# Substitutions in a nanobody directed at a RelE/ParE family toxin

The target is a bacterial type II toxin-antitoxin system RelE/ParE family toxin.

Target sequence: MSSYQFTPQAVEDLFEIWSYIAADDLDAADRVEEAIHTACGFLSDTPLAGRIREDLTALPLRFWIVQPYRNYWIAYHPEKKPLHVIRIIHAARNIPNILR

Starting nanobody, numbered sequentially along the chain: QVQLQESGGGLVQAGGSLRLSCAASGRSISDLNMGWFRQAPGKEREFVAAVLKSSGKTYYADSVKGRFTISRDNAKNTVFLQMNSLKPEDTAVYYCAGMEYIYLPGVLRLIFYWGKGTQVTVSS

Backbone model:
Amino acid sequence: MSSYQFTPQAVEDLFEIWSYIAADDLDAADRVEEAIHTACGFLSDTPLAGRIREDLTALPLRFWIVQPYRNYWIAYHPEKKPLHVIRIIHAARNIPNILR
Amino acid sequence: QVQLQESGGGLVQAGGSLRLSCAASGRSISDLNMGWFRQAPGKEREFVAAVLKSSGKTYYADSVKGRFTISRDNAKNTVFLQMNSLKPEDTAVYYCAGMEYIYLPGVLRLIFYWGKGTQVTVSS
């Protein structure tokens, strides 16, 4: 059993991100995806590491910036076991609108 | 699992058009994201286009945007690549791919199911 799980929309977010990057560089797409999974594993062990952003959403979510690919944010529910990854979002997008 | 058979490749003059087909068996493509990739001699396989199973949203490599169109016909279990305004640099073996995320122990992984490939040659 995975220590984290993605909502259906988060799985679609993953494929959209992979496809967008793969259009330019397949290996980069795979590296970004691996970084996202590494971050999710870390958050499973340290669920309070992400930041609360009440300016972005009223939902009980925390946000984590993926390293070293700082344009990708993980929105997750810290209290769920296994950890629930709600969305994976490119930072240039309108995050409040995406989370509605 | 899924078996993919490409067809429609061949020799075409620059500026011409070609339509590739990818017939799937063993599984419905309605459950898969579908894509096209290509590999020219001496080069790494590169992404060409994808169509998502849920939304139908499409993605294209910059080198083919506006010229190529991916589509799927779930009833015929077939994926297509319409290739217009072909250039010599489009010469490659074109591969159909089925793609899905599968939970493996500890991680969600993108899994590929590859076709055999079809040669496209664009002469100047």

All structures and binding effects described here are computed, not measured.

## Trial 1: S54D and P105S

Binder Ser54, in CDR2, only grazes target Glu12, and Pro105, in CDR3, has no persistent target contact. Were the binder to take on S54D and P105S, the predicted result would be improved binding. This variant becomes the incumbent, carrying both substitutions forward.

Asp54 rests against target Glu12 despite their like charges, while Ser105 stays out of contact. Binder Leu52 and Ser55 lose their contacts with Glu12, so the interface offers no clear explanation for the gain.

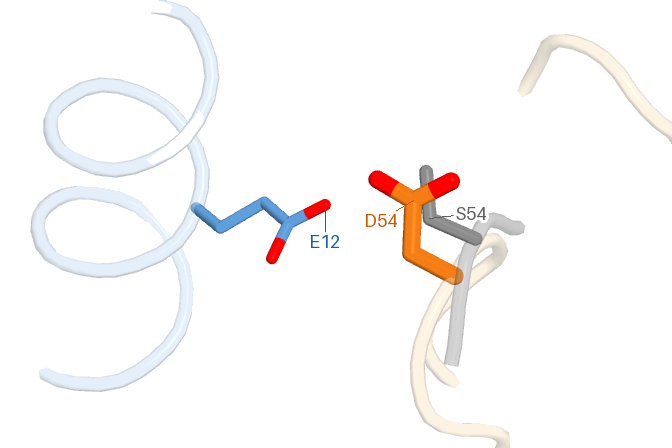
S54D near target Glu12, with the old side chain in gray, the new one in orange and the target in blue. In every panel, a dashed line is a polar contact in that particular model; the text goes by what most predictions agree on, which may be fewer bonds.

## Trial 2: M99Y and L110V

Binder Met99 and Leu110, both in CDR3, lie against target Phe15 and Trp18. If M99Y and L110V are made, binding is likely to be much poorer.

No reliable bound arrangement emerges. A bulky tyrosine and a shorter valine may fit this aromatic surface less well than the original pair.

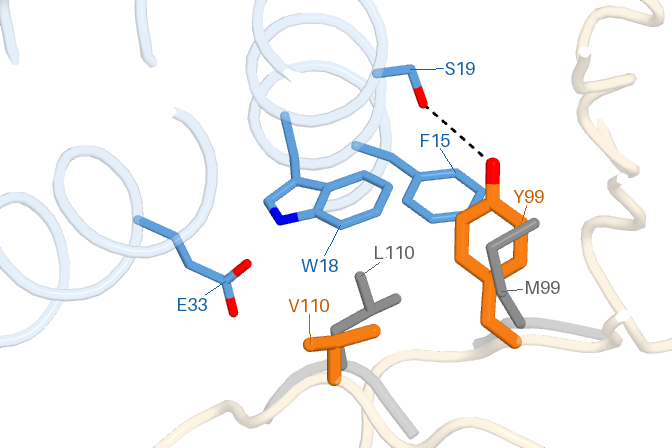
M99Y and L110V with target Phe15, Trp18, Ser19 and Glu33.

## Trial 3: Y101L and Y103H

In CDR3, binder Tyr101 contacts target Val11, Leu14, Phe15 and Glu33, and hydrogen-bonds to Glu33. Binder Tyr103 touches target Gln5 and hydrogen-bonds to the Phe6 backbone. Next to the incumbent, the Y101L/Y103H variant is predicted to bind far worse.

Its placement on the target is uncertain. Leucine cannot make the Glu33 hydrogen bond and histidine has less reach than tyrosine, so either could contribute.

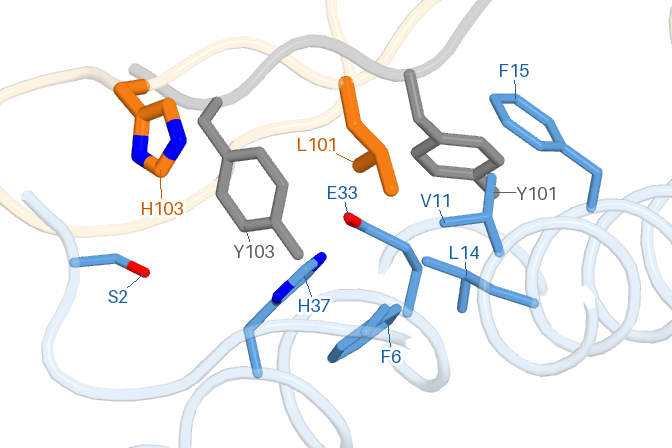
Y101L and Y103H with target Phe6, Val11, Leu14, Phe15 and Glu33.

## Trial 4: Y59I and Y101V

Binder Tyr59, in CDR2, hydrogen-bonds to target Glu16 and touches Ser19 and Tyr20, while Tyr101 spans target Val11, Leu14, Phe15 and Glu33. Predicted affinity for the Y59I/Y101V variant goes down sharply.

Ile59 contacts target Phe15 and Glu16 without a hydrogen bond, and Val101 reaches only Val11. Framework Phe47 also leaves target Trp18. The smaller side chains probably leave too much surface uncovered.

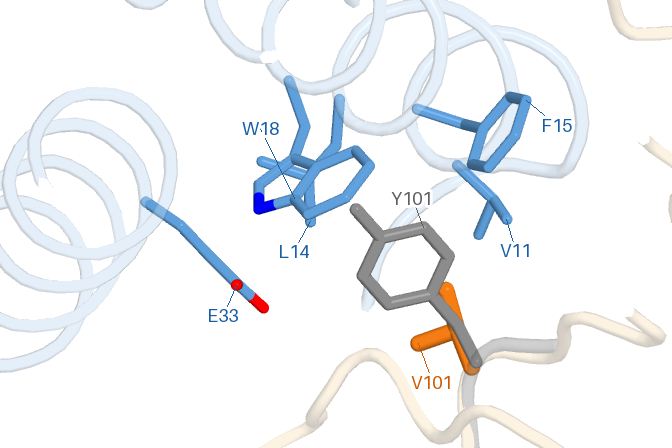
Y101V with target Val11, Leu14, Phe15, Trp18 and Glu33.

## Trial 5: D54E and L108N

Binder Asp54 sits beside target Glu12. Leu108, in CDR3, leans on target Phe6 and hydrogen-bonds through its backbone to His37. Were the binder to take on D54E and L108N, a large loss of binding would be expected.

Glu54 retains the like-charge pairing. Asn108 keeps leucine's contacts and adds a hydrogen bond to the target Phe6 backbone, but binder Tyr103 loses its own bond there, and Leu110 leaves target Trp18. A polar amide may be a poor exchange for leucine in this greasy spot.

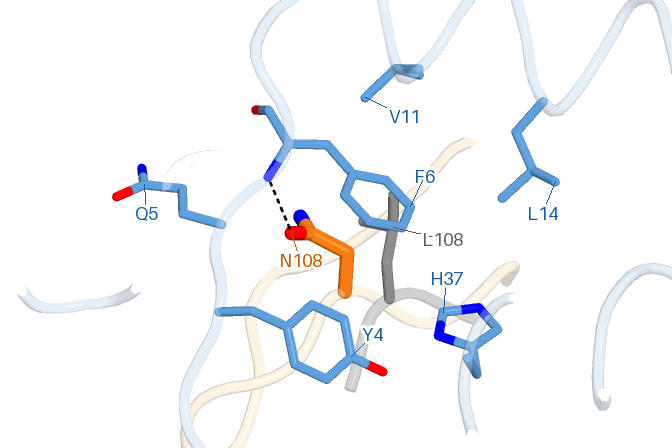
L108N with target Gln5, Phe6, Val11, Leu14 and His37.

## Trial 6: Y103L and L110F

Binder Tyr103 hydrogen-bonds to the target Phe6 backbone, and Leu110 covers target Phe15 and Trp18. If Y103L and L110F are made, binding is likely to be considerably poorer.

The complex cannot be modelled with confidence. Leucine lacks the hydroxyl at 103, and phenylalanine may be the wrong shape at 110.

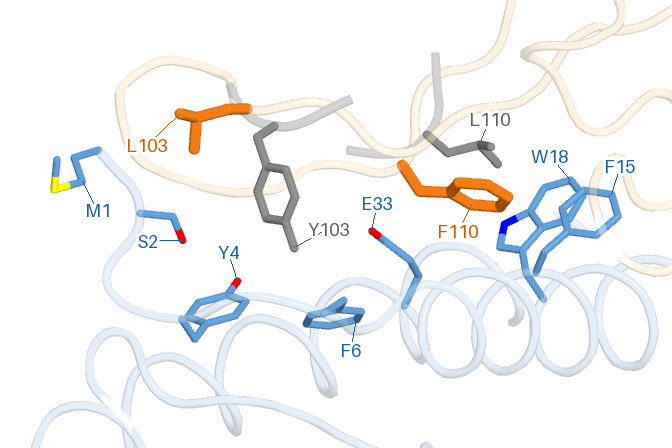
L110F and Y103L with target Tyr4, Phe6, Phe15 and Trp18.

## Trial 7: G106V and R109Y

In CDR3, binder Gly106 brushes target Ser3 and Tyr4, and Arg109 forms a salt bridge with target Glu34. Compared with the incumbent, the G106V/R109Y variant is modelled as binding worse.

Val106 touches target Ser2, but Tyr109 finds no lasting partner. The missing salt bridge is a plausible cause, although replacing glycine may also strain the loop.

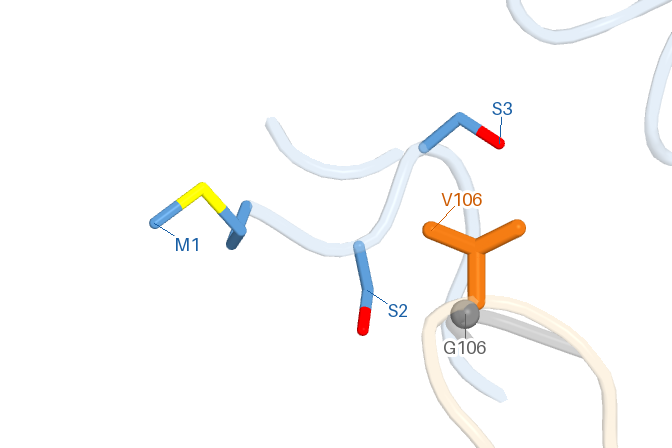
G106V with target Met1, Ser2 and Ser3.

## Trial 8: D54Q and Y101K

Binder Asp54 abuts the similarly charged target Glu12, and Tyr101 combines nonpolar contacts with a hydrogen bond to target Glu33. Predicted affinity for the D54Q/Y101K variant goes down.

Gln54 still touches Glu12, without the repulsion. Lys101 lies along target Val11, Leu14 and Phe15 and forms a salt bridge with Glu33, but binder Arg109 loses its bridge to target Glu34. Lysine's long stem and charged tip appear to imitate tyrosine only in part.

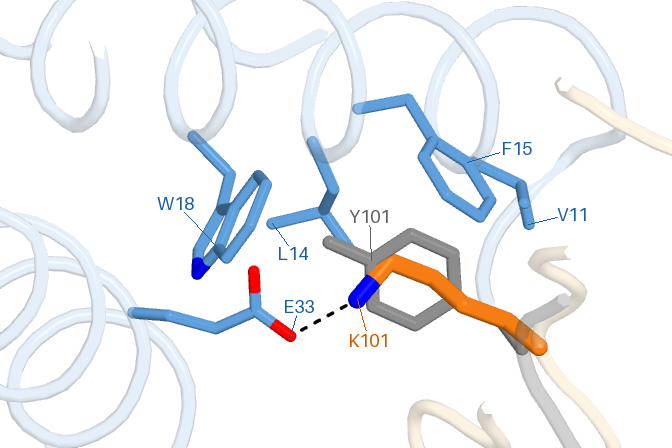
Y101K with target Val11, Leu14, Phe15, Trp18 and Glu33.

## Trial 9: L52I and L108V

Binder Leu52, in CDR2, contacts target Phe15 and Glu16, while Leu108 contacts target Phe6 and His37. Were the binder to take on L52I and L108V, the computed result would be a loss of binding.

Ile52 keeps leucine's partners and adds target Glu12. Val108 retains the backbone hydrogen bond and rests against His37, but no longer touches Phe6, suggesting that it is too short.

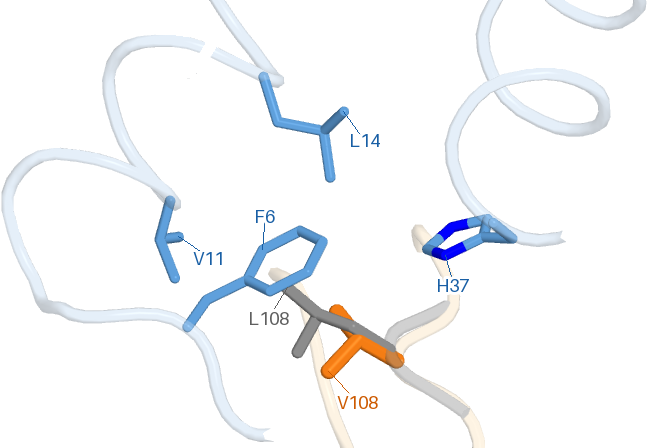
L108V with target Phe6, Val11, Leu14 and His37.

## Trial 10: Y101D and R109K

Binder Tyr101 and Arg109 engage the neighboring target acids Glu33 and Glu34, respectively. If Y101D and R109K are made, binding is likely to be far poorer.

No dependable binding mode is found. Lysine preserves the charge at 109, so the likelier cause is aspartate, which brings negative charge toward Glu33 and offers little nonpolar surface.

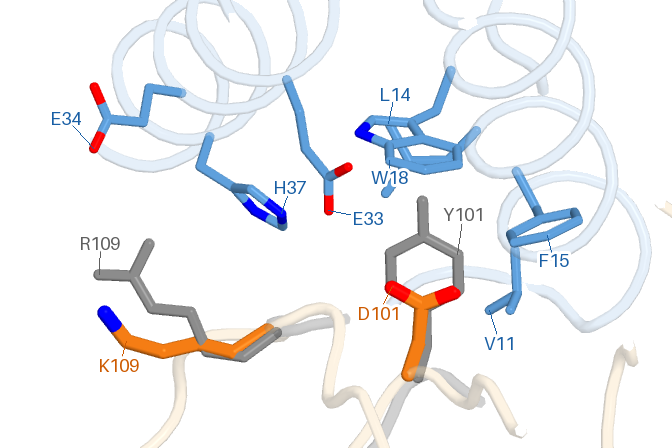
Y101D and R109K with target Val11, Leu14, Phe15, Glu33 and Glu34.

## Trial 11: N33T and Y101P

Binder Asn33, in CDR1, touches target Phe15, as does Tyr101, which also reaches Val11, Leu14 and Glu33. Relative to the incumbent, the N33T/Y101P variant is expected to bind much worse.

Thr33 maintains the Phe15 contact. Pro101 keeps target Val11 and Phe15 but loses Leu14 and Glu33, and its ring may also distort CDR3.

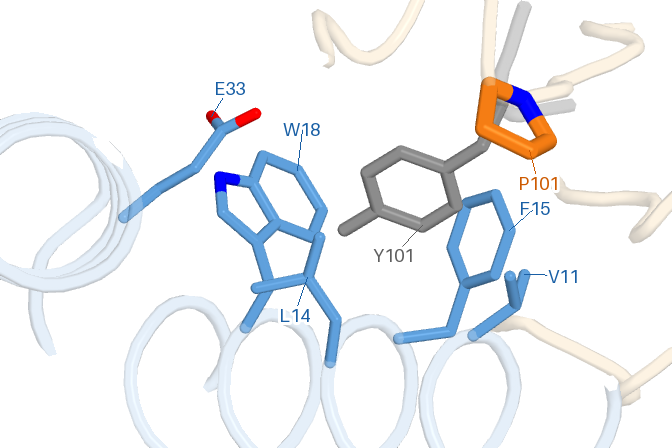
Y101P with target Val11, Leu14, Phe15, Trp18 and Glu33.

## Trial 12: Y101E and Y103I

Binder Tyr101 hydrogen-bonds to target Glu33, and Tyr103 to the target Phe6 backbone. Predicted affinity for the Y101E/Y103I variant falls steeply.

Glu101 touches target Leu14 and hydrogen-bonds to His37, but gives up Val11 and Phe15 and sits close to Glu33. Ile103 touches only target Ser2. Charge repulsion and the loss of both tyrosines' interactions probably outweigh the new bond.

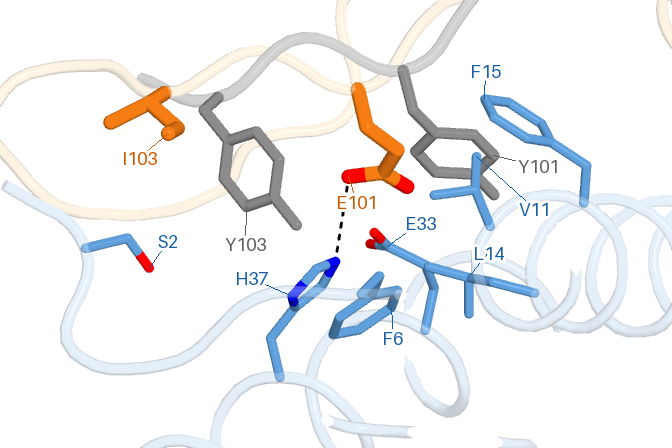
Y101E and Y103I with target Ser2, Phe6, Leu14, Glu33 and His37.

## Trial 13: Y101W and R109Y

Binder Tyr101 occupies the surface between target Val11, Leu14, Phe15 and Glu33, and Arg109 pairs with target Glu34. Were the binder to take on Y101W and R109Y, the predicted result would be a major loss of binding.

The bound position is unresolved. R109Y accompanies a smaller loss in trial 7, hinting that tryptophan fits poorly at 101, though neither trial isolates a substitution.

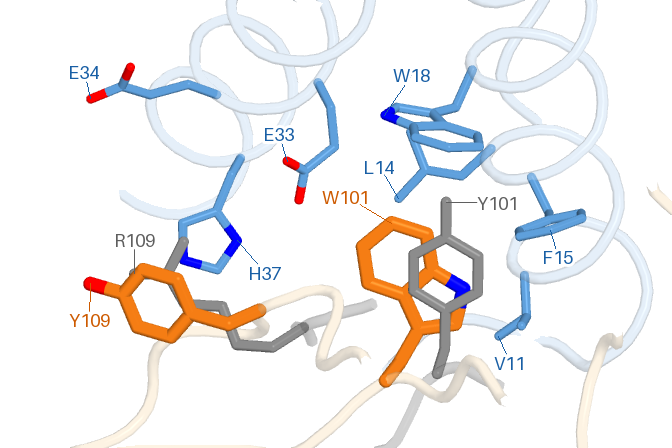
Y101W and R109Y with target Val11, Leu14, Phe15, Glu33 and Glu34.

## Trial 14: L110F and F112Y

Binder Leu110 lies against target Phe15 and Trp18, and Phe112, also in CDR3, meets Trp18. If L110F and F112Y are made, binding is likely to be markedly poorer.

Both new residues keep these partners, but the salt bridge from binder Arg109 to target Glu34 disappears. Added bulk may shift the loop, although the contacts do not fully explain so large a decline.

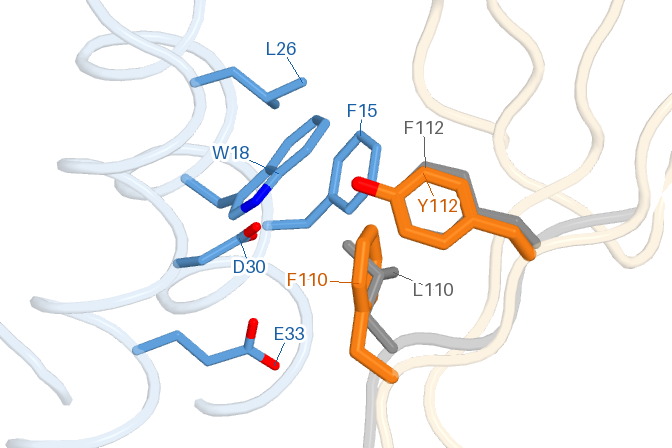
L110F and F112Y with target Phe15, Trp18, Leu26, Asp30 and Glu33.

## Trial 15: Y101F and F112W

Binder Tyr101 hydrogen-bonds to target Glu33, and Phe112 rests against target Trp18. Beside the incumbent, the Y101F/F112W variant is predicted to bind far worse.

No trustworthy complex results. Phenylalanine preserves the ring at 101 but not the hydroxyl, while tryptophan may crowd Trp18, and the two effects cannot be separated.

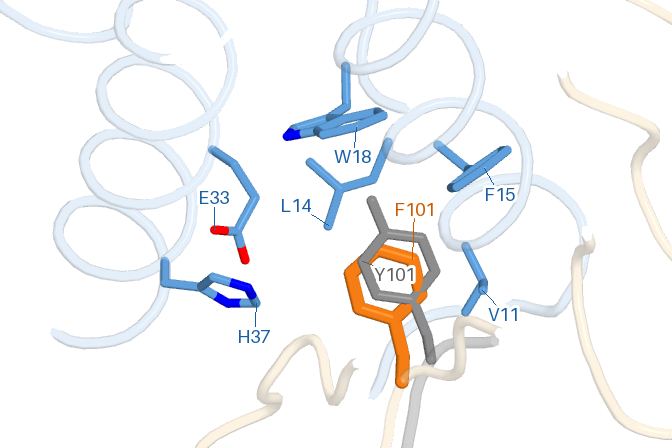
Y101F with target Val11, Leu14, Phe15, Glu33 and His37.

## Trial 16: L52A and L104I

Binder Leu52 contacts target Phe15 and Glu16, whereas Leu104, in CDR3, has no consistent target contact. Predicted affinity for the L52A/L104I variant goes up substantially. It becomes the incumbent, adding both substitutions to S54D and P105S.

Ala52 touches only Phe15, and Ile104 remains out of contact. Binder Tyr59 now rests against target Glu16, and Tyr101 gains a hydrogen bond to the target Leu14 backbone. A smaller residue at 52 may let the surfaces settle closer, consistent with the lack of benefit in the L52I variant, though L104I could also help by shaping CDR3.

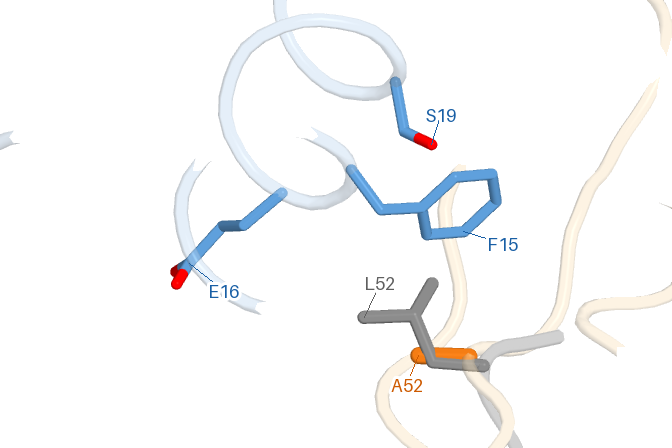
L52A with target Phe15, Glu16 and Ser19.

## Trial 17: A50K and L108V

Binder Ala50, in CDR2, lightly touches target Phe15 and Ser19. Leu108 now contacts target Val11 as well as Phe6, and retains its backbone bond to His37. Were the binder to take on A50K and L108V, a severe loss of binding would be expected.

The variant cannot be placed reliably. L108V accompanies a milder loss in trial 9, so a long, charged lysine in alanine's small space probably adds to the penalty.

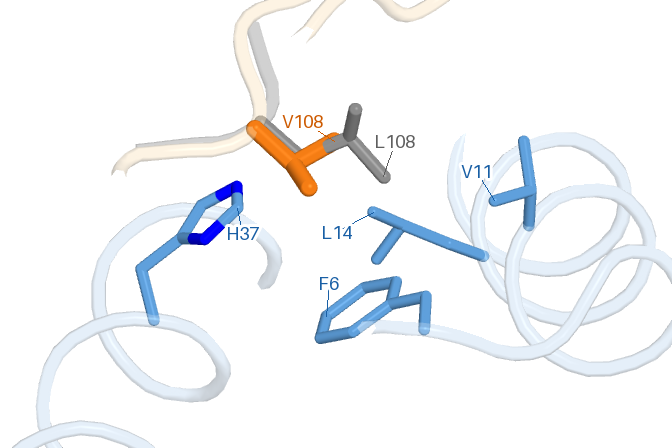
L108V with target Phe6, Val11, Leu14 and His37.

## Final design

The best design comes from trial 16 and carries L52A, S54D, L104I and P105S. Its interface is modelled with confidence, and it is predicted to bind far better than the starting nanobody.

Final sequence: QVQLQESGGGLVQAGGSLRLSCAASGRSISDLNMGWFRQAPGKEREFVAAVAKDSGKTYYADSVKGRFTISRDNAKNTVFLQMNSLKPEDTAVYYCAGMEYIYISGVLRLIFYWGKGTQVTVSS

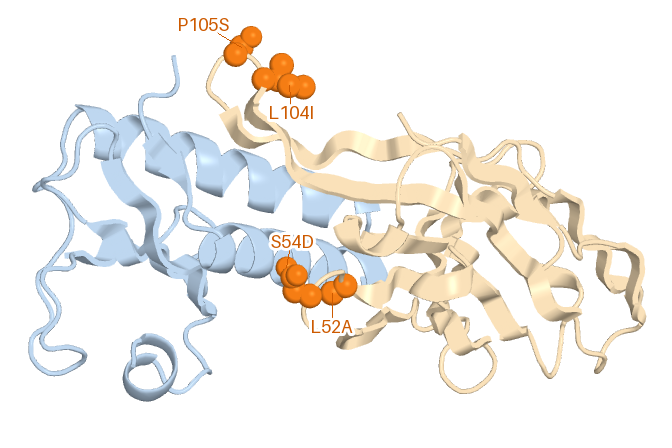
The final complex, with the target in pale blue, the binder in pale orange and side chains that differ from the start as orange spheres.

## What the target wants from a binder

The predictions favor largely nonpolar coverage of target Phe15 and Trp18, supplied by binder Met99, Leu110 and Phe112 with framework Phe37 and Phe47. Leucine suits 108, where it reaches target Phe6 and Val11. Tyrosine is preferred at 101, its ring covering target Val11, Leu14 and Phe15 while its hydroxyl can bond to Glu33. Every variant replacing it fares worse. Around this core, binder Tyr103 bonds to the target Phe6 backbone, Tyr59 contacts target Glu16 and Ser19, and binder Lys57 and Arg109 pair with target Glu16 and Glu34.

The predictions also favor small residues at 50 and 52, and tolerate Asp54 beside target Glu12. They disfavor acids at 101, shorter or polar residues at 108, loss of the charge at 109, and reshaping at 99, 110 or 112. Because every trial pairs two substitutions, these preferences for individual positions remain inferences.